# Mutating a nanobody against a sugar fermentation stimulation protein homolog

The target is a bacterial sugar fermentation stimulation protein homolog: MQLPTLTAGRIVRRYKRFLADVTLADGTTVVAHVPNTGSMAGCWEPGAPVQLSHSDDPRRKLAWTLERVDMGGGWIGINTARPNAVIAEGIASGAIPPLAGYPRLRREVAYRAADGSAGRLDIGLGDDAQPFRPRVLVEVKNVTLLDGDCLRFPDARTERGRRHLDLLMAAVAEGLRGVMVFALNRPEGDRFAPAWAIDQAYGERLQQAAAAGVEVMALRLLHEADGIRVGASVPVDLQQDGSRQDGSRQGGFQQDGSG

The starting binder is a 123-residue nanobody: QVQLVESGGGLVQAGGSLRLSCAASGAGVGLLYMTWFRQAPGKEREFVAAVQMGGGFITYLPSVKGRFTISRDNAKNTVYLQMSSLKPEDTAVYYCGGDRGIISLAGQNKQYWGQGTQVTVSS

A model of the two together, with the target as the first chain:
């Protein structure tokens, strides 16, 4: 996915959740919009290198948007509006082999299951049928929460995330493919697992979804000079933390689990 | 190329036991989860059991839980299904399936399938 021209800077602070002060190379400080509603735990510190995008649209309150932060391991994607497009492009280009070979792709697909559950999924894939009829429904979750070497989702309790898993399971029960994609939007971490300490119910629902036939994958997003693309898959660990010993939480979360 | 080969099927009386094996060759170390399915004559292929190759996650079809045990031997790239207290309704061709880079436990869209091994349970 092509990005707009990015401007280098250093983050001074994040405040009021949606704002960041950034010092540019010429020494001026600008206010950037932070397009991330989570805590961004482990995704910034004062003085960290950043990259900003700029909009000339006079209707925007802030011309600058925080796109990337480097915490020493490479670029972390901050803009939560990017992952769905990156995954959709990766599917269309054949960069995600399990999802390749469908001639039609639609984004933001409404789906109503026979059990009455309904919602929108991020991507639908189908054959050449008219009208469009999805054969595959794909949900994408942005992941930036790092716990040691493990990337985790969610960064806060998520009823909406659990409802998406229920909808994917309902799709599988009706003969469709249901797919959960965790878009790993930072370079660190060698595996993905549920954030058991933040949302045990999500982790249990993910196990249930996988056992029901929902396909689960974790894909690295690679940040390049002028764009973002899909990289390699990363192992998914469905084992609950400590489940063989006593089933209690392991503790040791870095923050409130925002991503 | 990953290849999966099942073995250990046969004829057994009700209440008996069998141990199935699924040996992976080629890029088998790259499989994250391995799954047993079965297909009785005239029926759809159904999930039986799955195991995480690099961890402890295991799940079973409810009707076999407590009678069947799935396990793995990483040194041999092999997964086992120990079947005990066998019933005539367990009669089926048993298939091993696997994927690289995804989890598809009960999903029928496996990247790799074995050719199957016949299990026949007589009353």

Numbering runs sequentially along each chain, without an antibody scheme. All structures and binding effects here are calculated, and none is measured.

The site combines a target strand (E215, V216, M217), nearby R177, helical residues (P98, Q207, A210, A211) and a loop running through P235 to Q239. The nanobody's CDR1 and CDR2 mainly face the loop, while CDR3 lies along the strand. Each mutant is compared with the reference, the best design up to that point.

## F57S

The binder's F57, in CDR2, rests against target Q207 and L238, and its backbone hydrogen-bonds to Q239. Serine here is predicted to impair binding severely, and the mutant has no reliable docked structure. Serine can offer the same backbone bond, so losing the ring's broad nonpolar surface is the likelier cause.

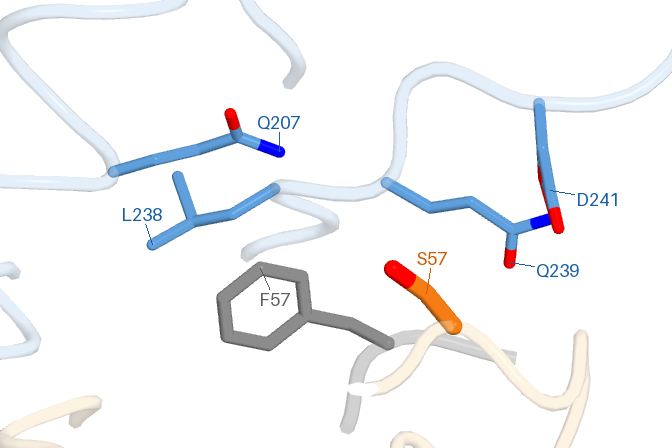
F57S near target Q207, L238 and Q239, with the old side chain gray, the new one orange and target residues blue. Only one of the repeated predictions is pictured each time, with dashes for its possible hydrogen bonds; a bond that most other predictions lack is treated as absent in the text.

## Y33V

In CDR1, Y33 hydrogen-bonds to the target backbone at V236 and L238 and leans on L238. The valine mutant ranks far lower, with no dependable placement. Short and nonpolar, valine probably cannot span the gap, and its side chain cannot hydrogen-bond.

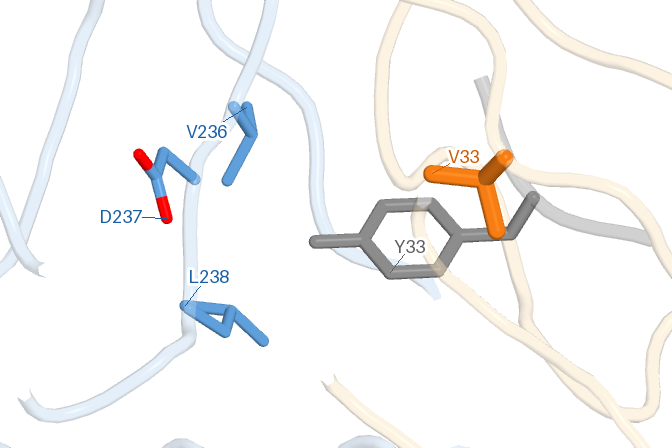
Y33V beside target V236, D237 and L238.

## I102V + G107I

Both positions are in CDR3, where I102 sits against target P98 and M217 and G107 grazes G213. Predicted binding is greatly reduced, and the complex is uncertain. Valine may leave a hydrophobic gap, or isoleucine may crowd the loop, but the pair cannot tell us which.

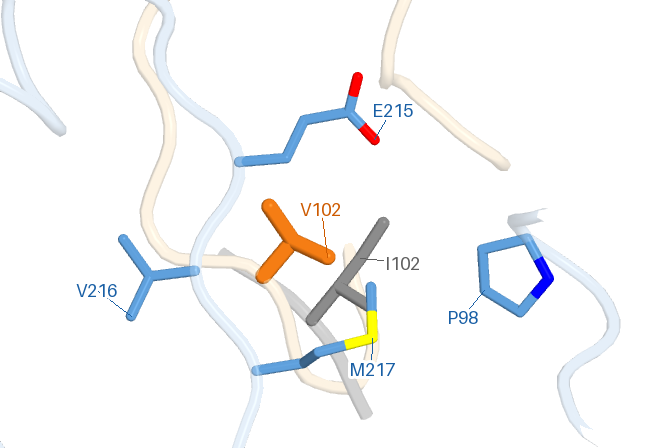
I102V laid onto the reference pose, near target P98, E215, V216 and M217.

## Q52K + A106V

The binder's Q52 hydrogen-bonds to target D237, and A106 brushes the stretch from A210 to G213. Predicted affinity is much lower, with no convincing binding mode. Lysine might seem a natural partner for aspartate, but its length may not suit glutamine's bonding geometry. Branched valine could equally be too bulky.

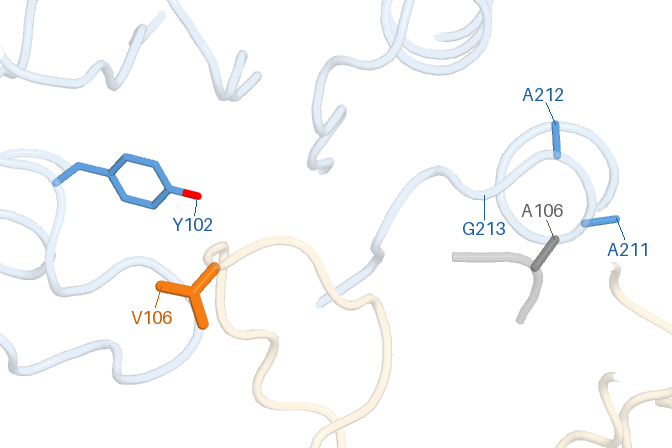
A106V overlaid on the reference pose, with the target's Y102, A211, A212 and G213.

## G107R

This mutation changes only the binder's G107, which makes glancing contact with target G213. It ranks far below the reference and cannot be placed with confidence. Since the mutant containing G107I also fared badly, the loop may need glycine's small size or backbone freedom here.

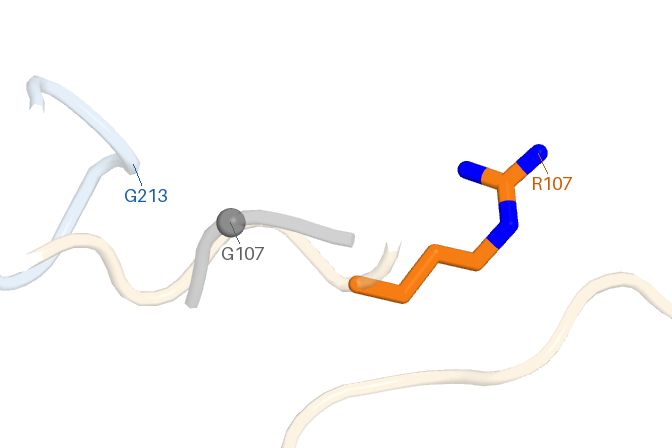
G107R superimposed on the reference pose, next to target G213.

## Y33F

Phenylalanine keeps the ring that Y33 sets against target L238 but drops the hydroxyl that can bond to the V236 and L238 backbone. The change is predicted to impair binding heavily, leaving no trustworthy pose. Together with Y33V, this suggests that hydrophobic bulk is insufficient and the hydroxyl anchors CDR1.

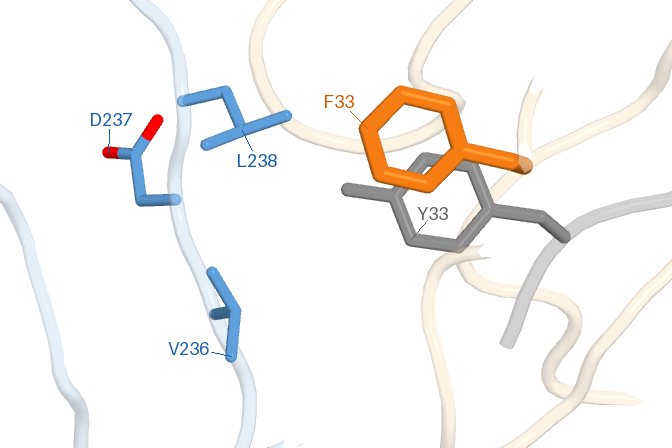
Y33F alongside target V236, D237 and L238.

## S104N

S104, in CDR3, only just reaches target E215. With asparagine, predicted binding is greatly improved. N104 lies more fully against E215, plausibly because a longer polar side chain covers more of the glutamate. No new hydrogen bond appears, so the contacts only partly explain a gain this large. S104N becomes the reference.

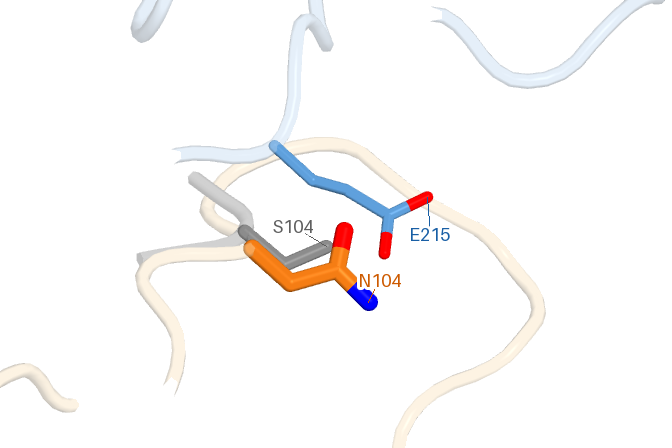
S104N next to target E215.

## L105S

The binder's L105 contacts target A210 in the reference. The serine mutant ranks much lower, and its position on the target is unresolved. An alanine on a helix offers a small nonpolar patch, which leucine probably covers better than a short polar side chain can.

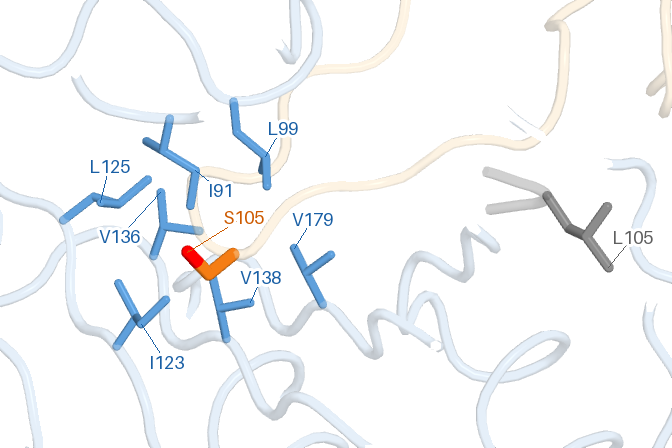
L105S laid onto the reference pose, with target residues including I91, L99, I123 and V179.

## I103V + N104R

The binder's I103 makes a backbone-to-backbone hydrogen bond with target V216 and nestles among V216, V236 and L238. Its neighbor N104 lies against E215. Changing both is predicted to improve binding.

V103 keeps the backbone bond and the contacts with V216 and V236, but gives up L238. R104 stays against E215 and forms a salt bridge with it, while also approaching the target's positively charged R177. The salt bridge may outweigh that repulsion, although neither mutation is tested alone. Both carry forward into the new reference.

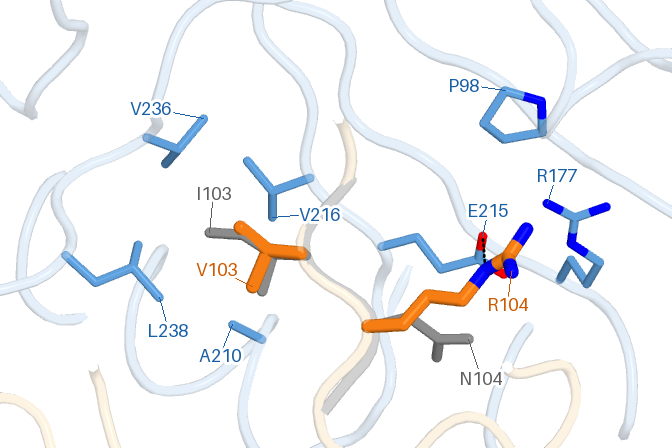
I103V + N104R among target R177, E215, V216, V236 and L238.

## G55K

G55, in CDR2, skims target Q239. Lysine sharply reduces predicted binding, and no credible complex emerges. The target's D237 is nearby, but any charge attraction seems insufficient. The loop may depend on a backbone shape that glycine adopts more easily.

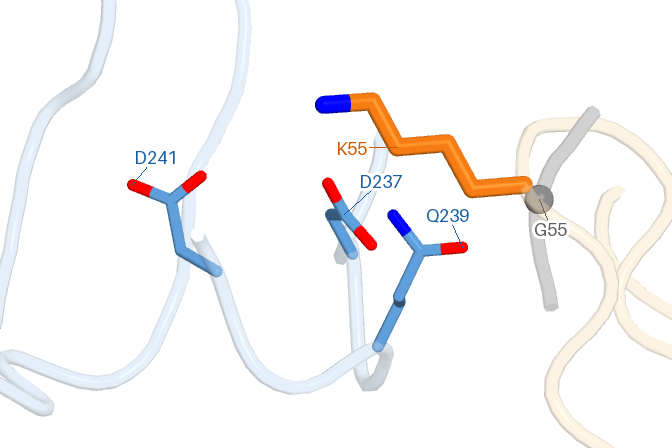
G55K overlaid on the reference pose, near target D237, Q239 and D241.

## F57L + L105I

The binder's F57 contacts target Q207 and L238, and L105 contacts A210. Both replacements stay hydrophobic, and the mutant ranks far lower.

I105 still meets A210 and L57 still meets L238, but the Q207 contact disappears. The nanobody shifts, and Y33 loses both its backbone hydrogen bonds and its contact with L238. Side-chain shape at one or both mutated positions may help hold Y33 in place.

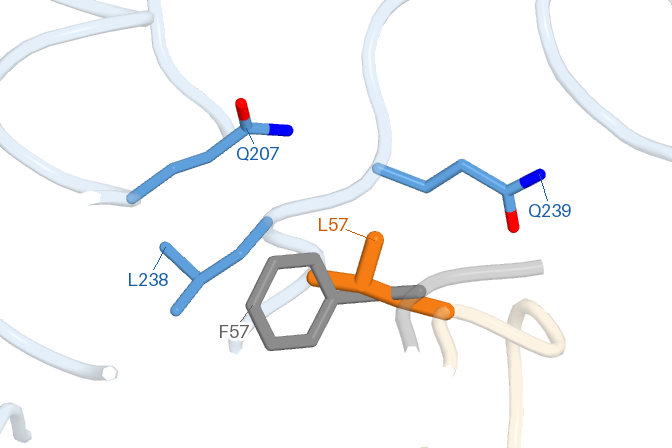
F57L with target Q207, L238 and Q239.

## G101N + R104S

In CDR3, G101 lightly touches target M217 and S233, while R104 forms its salt bridge with E215 near R177. Predicted affinity is far lower for this pair.

N101 lies against S233 and hydrogen-bonds to it, and S104 touches E215 without a salt bridge. The pose moves: binder L105 gains contact with target A211 and binder N109 with R177, while binder T59 leaves A211. The new contacts apparently cannot offset the lost charge pair, strain from replacing glycine, or both.

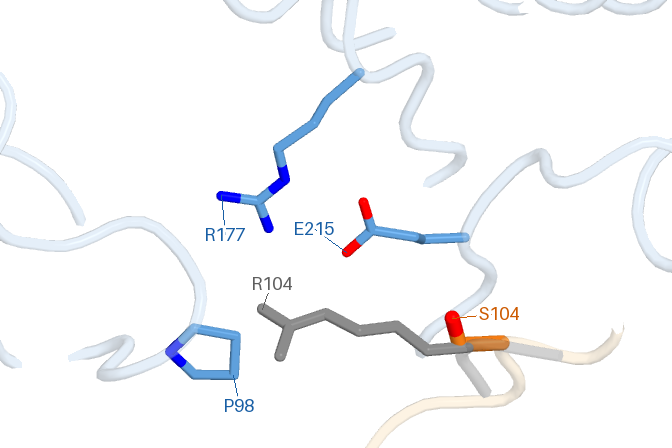
R104S near target P98, R177 and E215.

## G55M + G101V

These binder glycines make only faint contacts, G55 with target Q239 and G101 with M217 and S233. Replacing them is predicted to impair binding greatly, and the docking is unreliable. Either larger side chain could distort its loop, consistent with the earlier mutants at these positions.

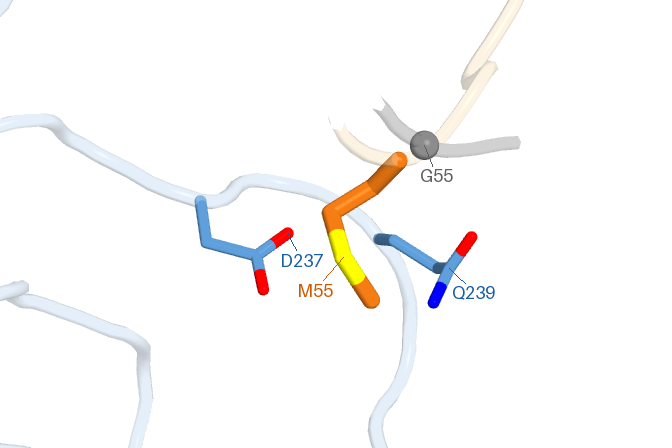
G55M superimposed on the reference pose, beside target D237 and Q239.

## G55S + Q111L

Serine adds a small side chain where G55 brushes target Q239, and leucine replaces the binder's Q111, which has no consistent target contact. The mutant ranks well below the reference, without a dependable pose. Even serine may disturb CDR2, though an indirect effect of Q111L on CDR3 is also possible.

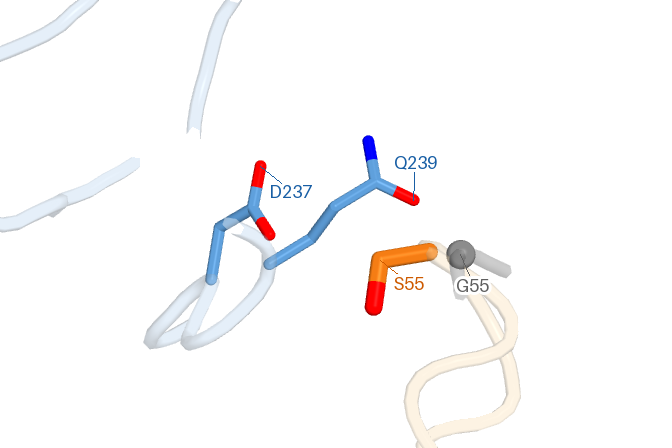
G55S laid onto the reference pose, near target D237 and Q239.

## The final design

The best design overall carries I103V + S104R, the latter reached by way of asparagine: QVQLVESGGGLVQAGGSLRLSCAASGAGVGLLYMTWFRQAPGKEREFVAAVQMGGGFITYLPSVKGRFTISRDNAKNTVYLQMSSLKPEDTAVYYCGGDRGIVRLAGQNKQYWGQGTQVTVSS

It ranks far higher than the starting nanobody, and its interface is predicted with confidence.

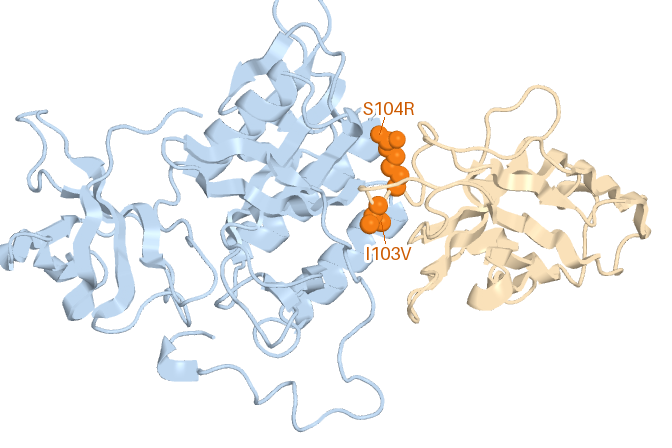
The final complex, with the target pale blue, the binder pale orange and the side chains that differ from the start as orange spheres.

## What this target wants

Along the target strand, the predictions favor a hydrophobic I102 against P98 and M217, and a branched nonpolar residue at binder position 103 whose backbone pairs with V216. Position 104 does best with a longer polar side chain facing E215. The top design uses arginine there, despite nearby R177.

At the target loop, they favor Y33 with its hydroxyl bonded to the backbone, and the F57 ring across L238 and Q207. Binder L105 supplies nonpolar cover for A210. The final model also has binder Q52 bonding to D237, G56 bonding to Q239, L32 against P235 and T59 against A211, though their individual contributions are untested.

The predictions argue against trimming Y33, F57 or L105, and against treating glycines as spare room. Every mutant replacing binder G55, G101 or G107 ranks far lower, although G101 is only ever changed in pairs. Even chemically similar replacements deserve caution, because shape appears to matter here as much as hydrophobicity.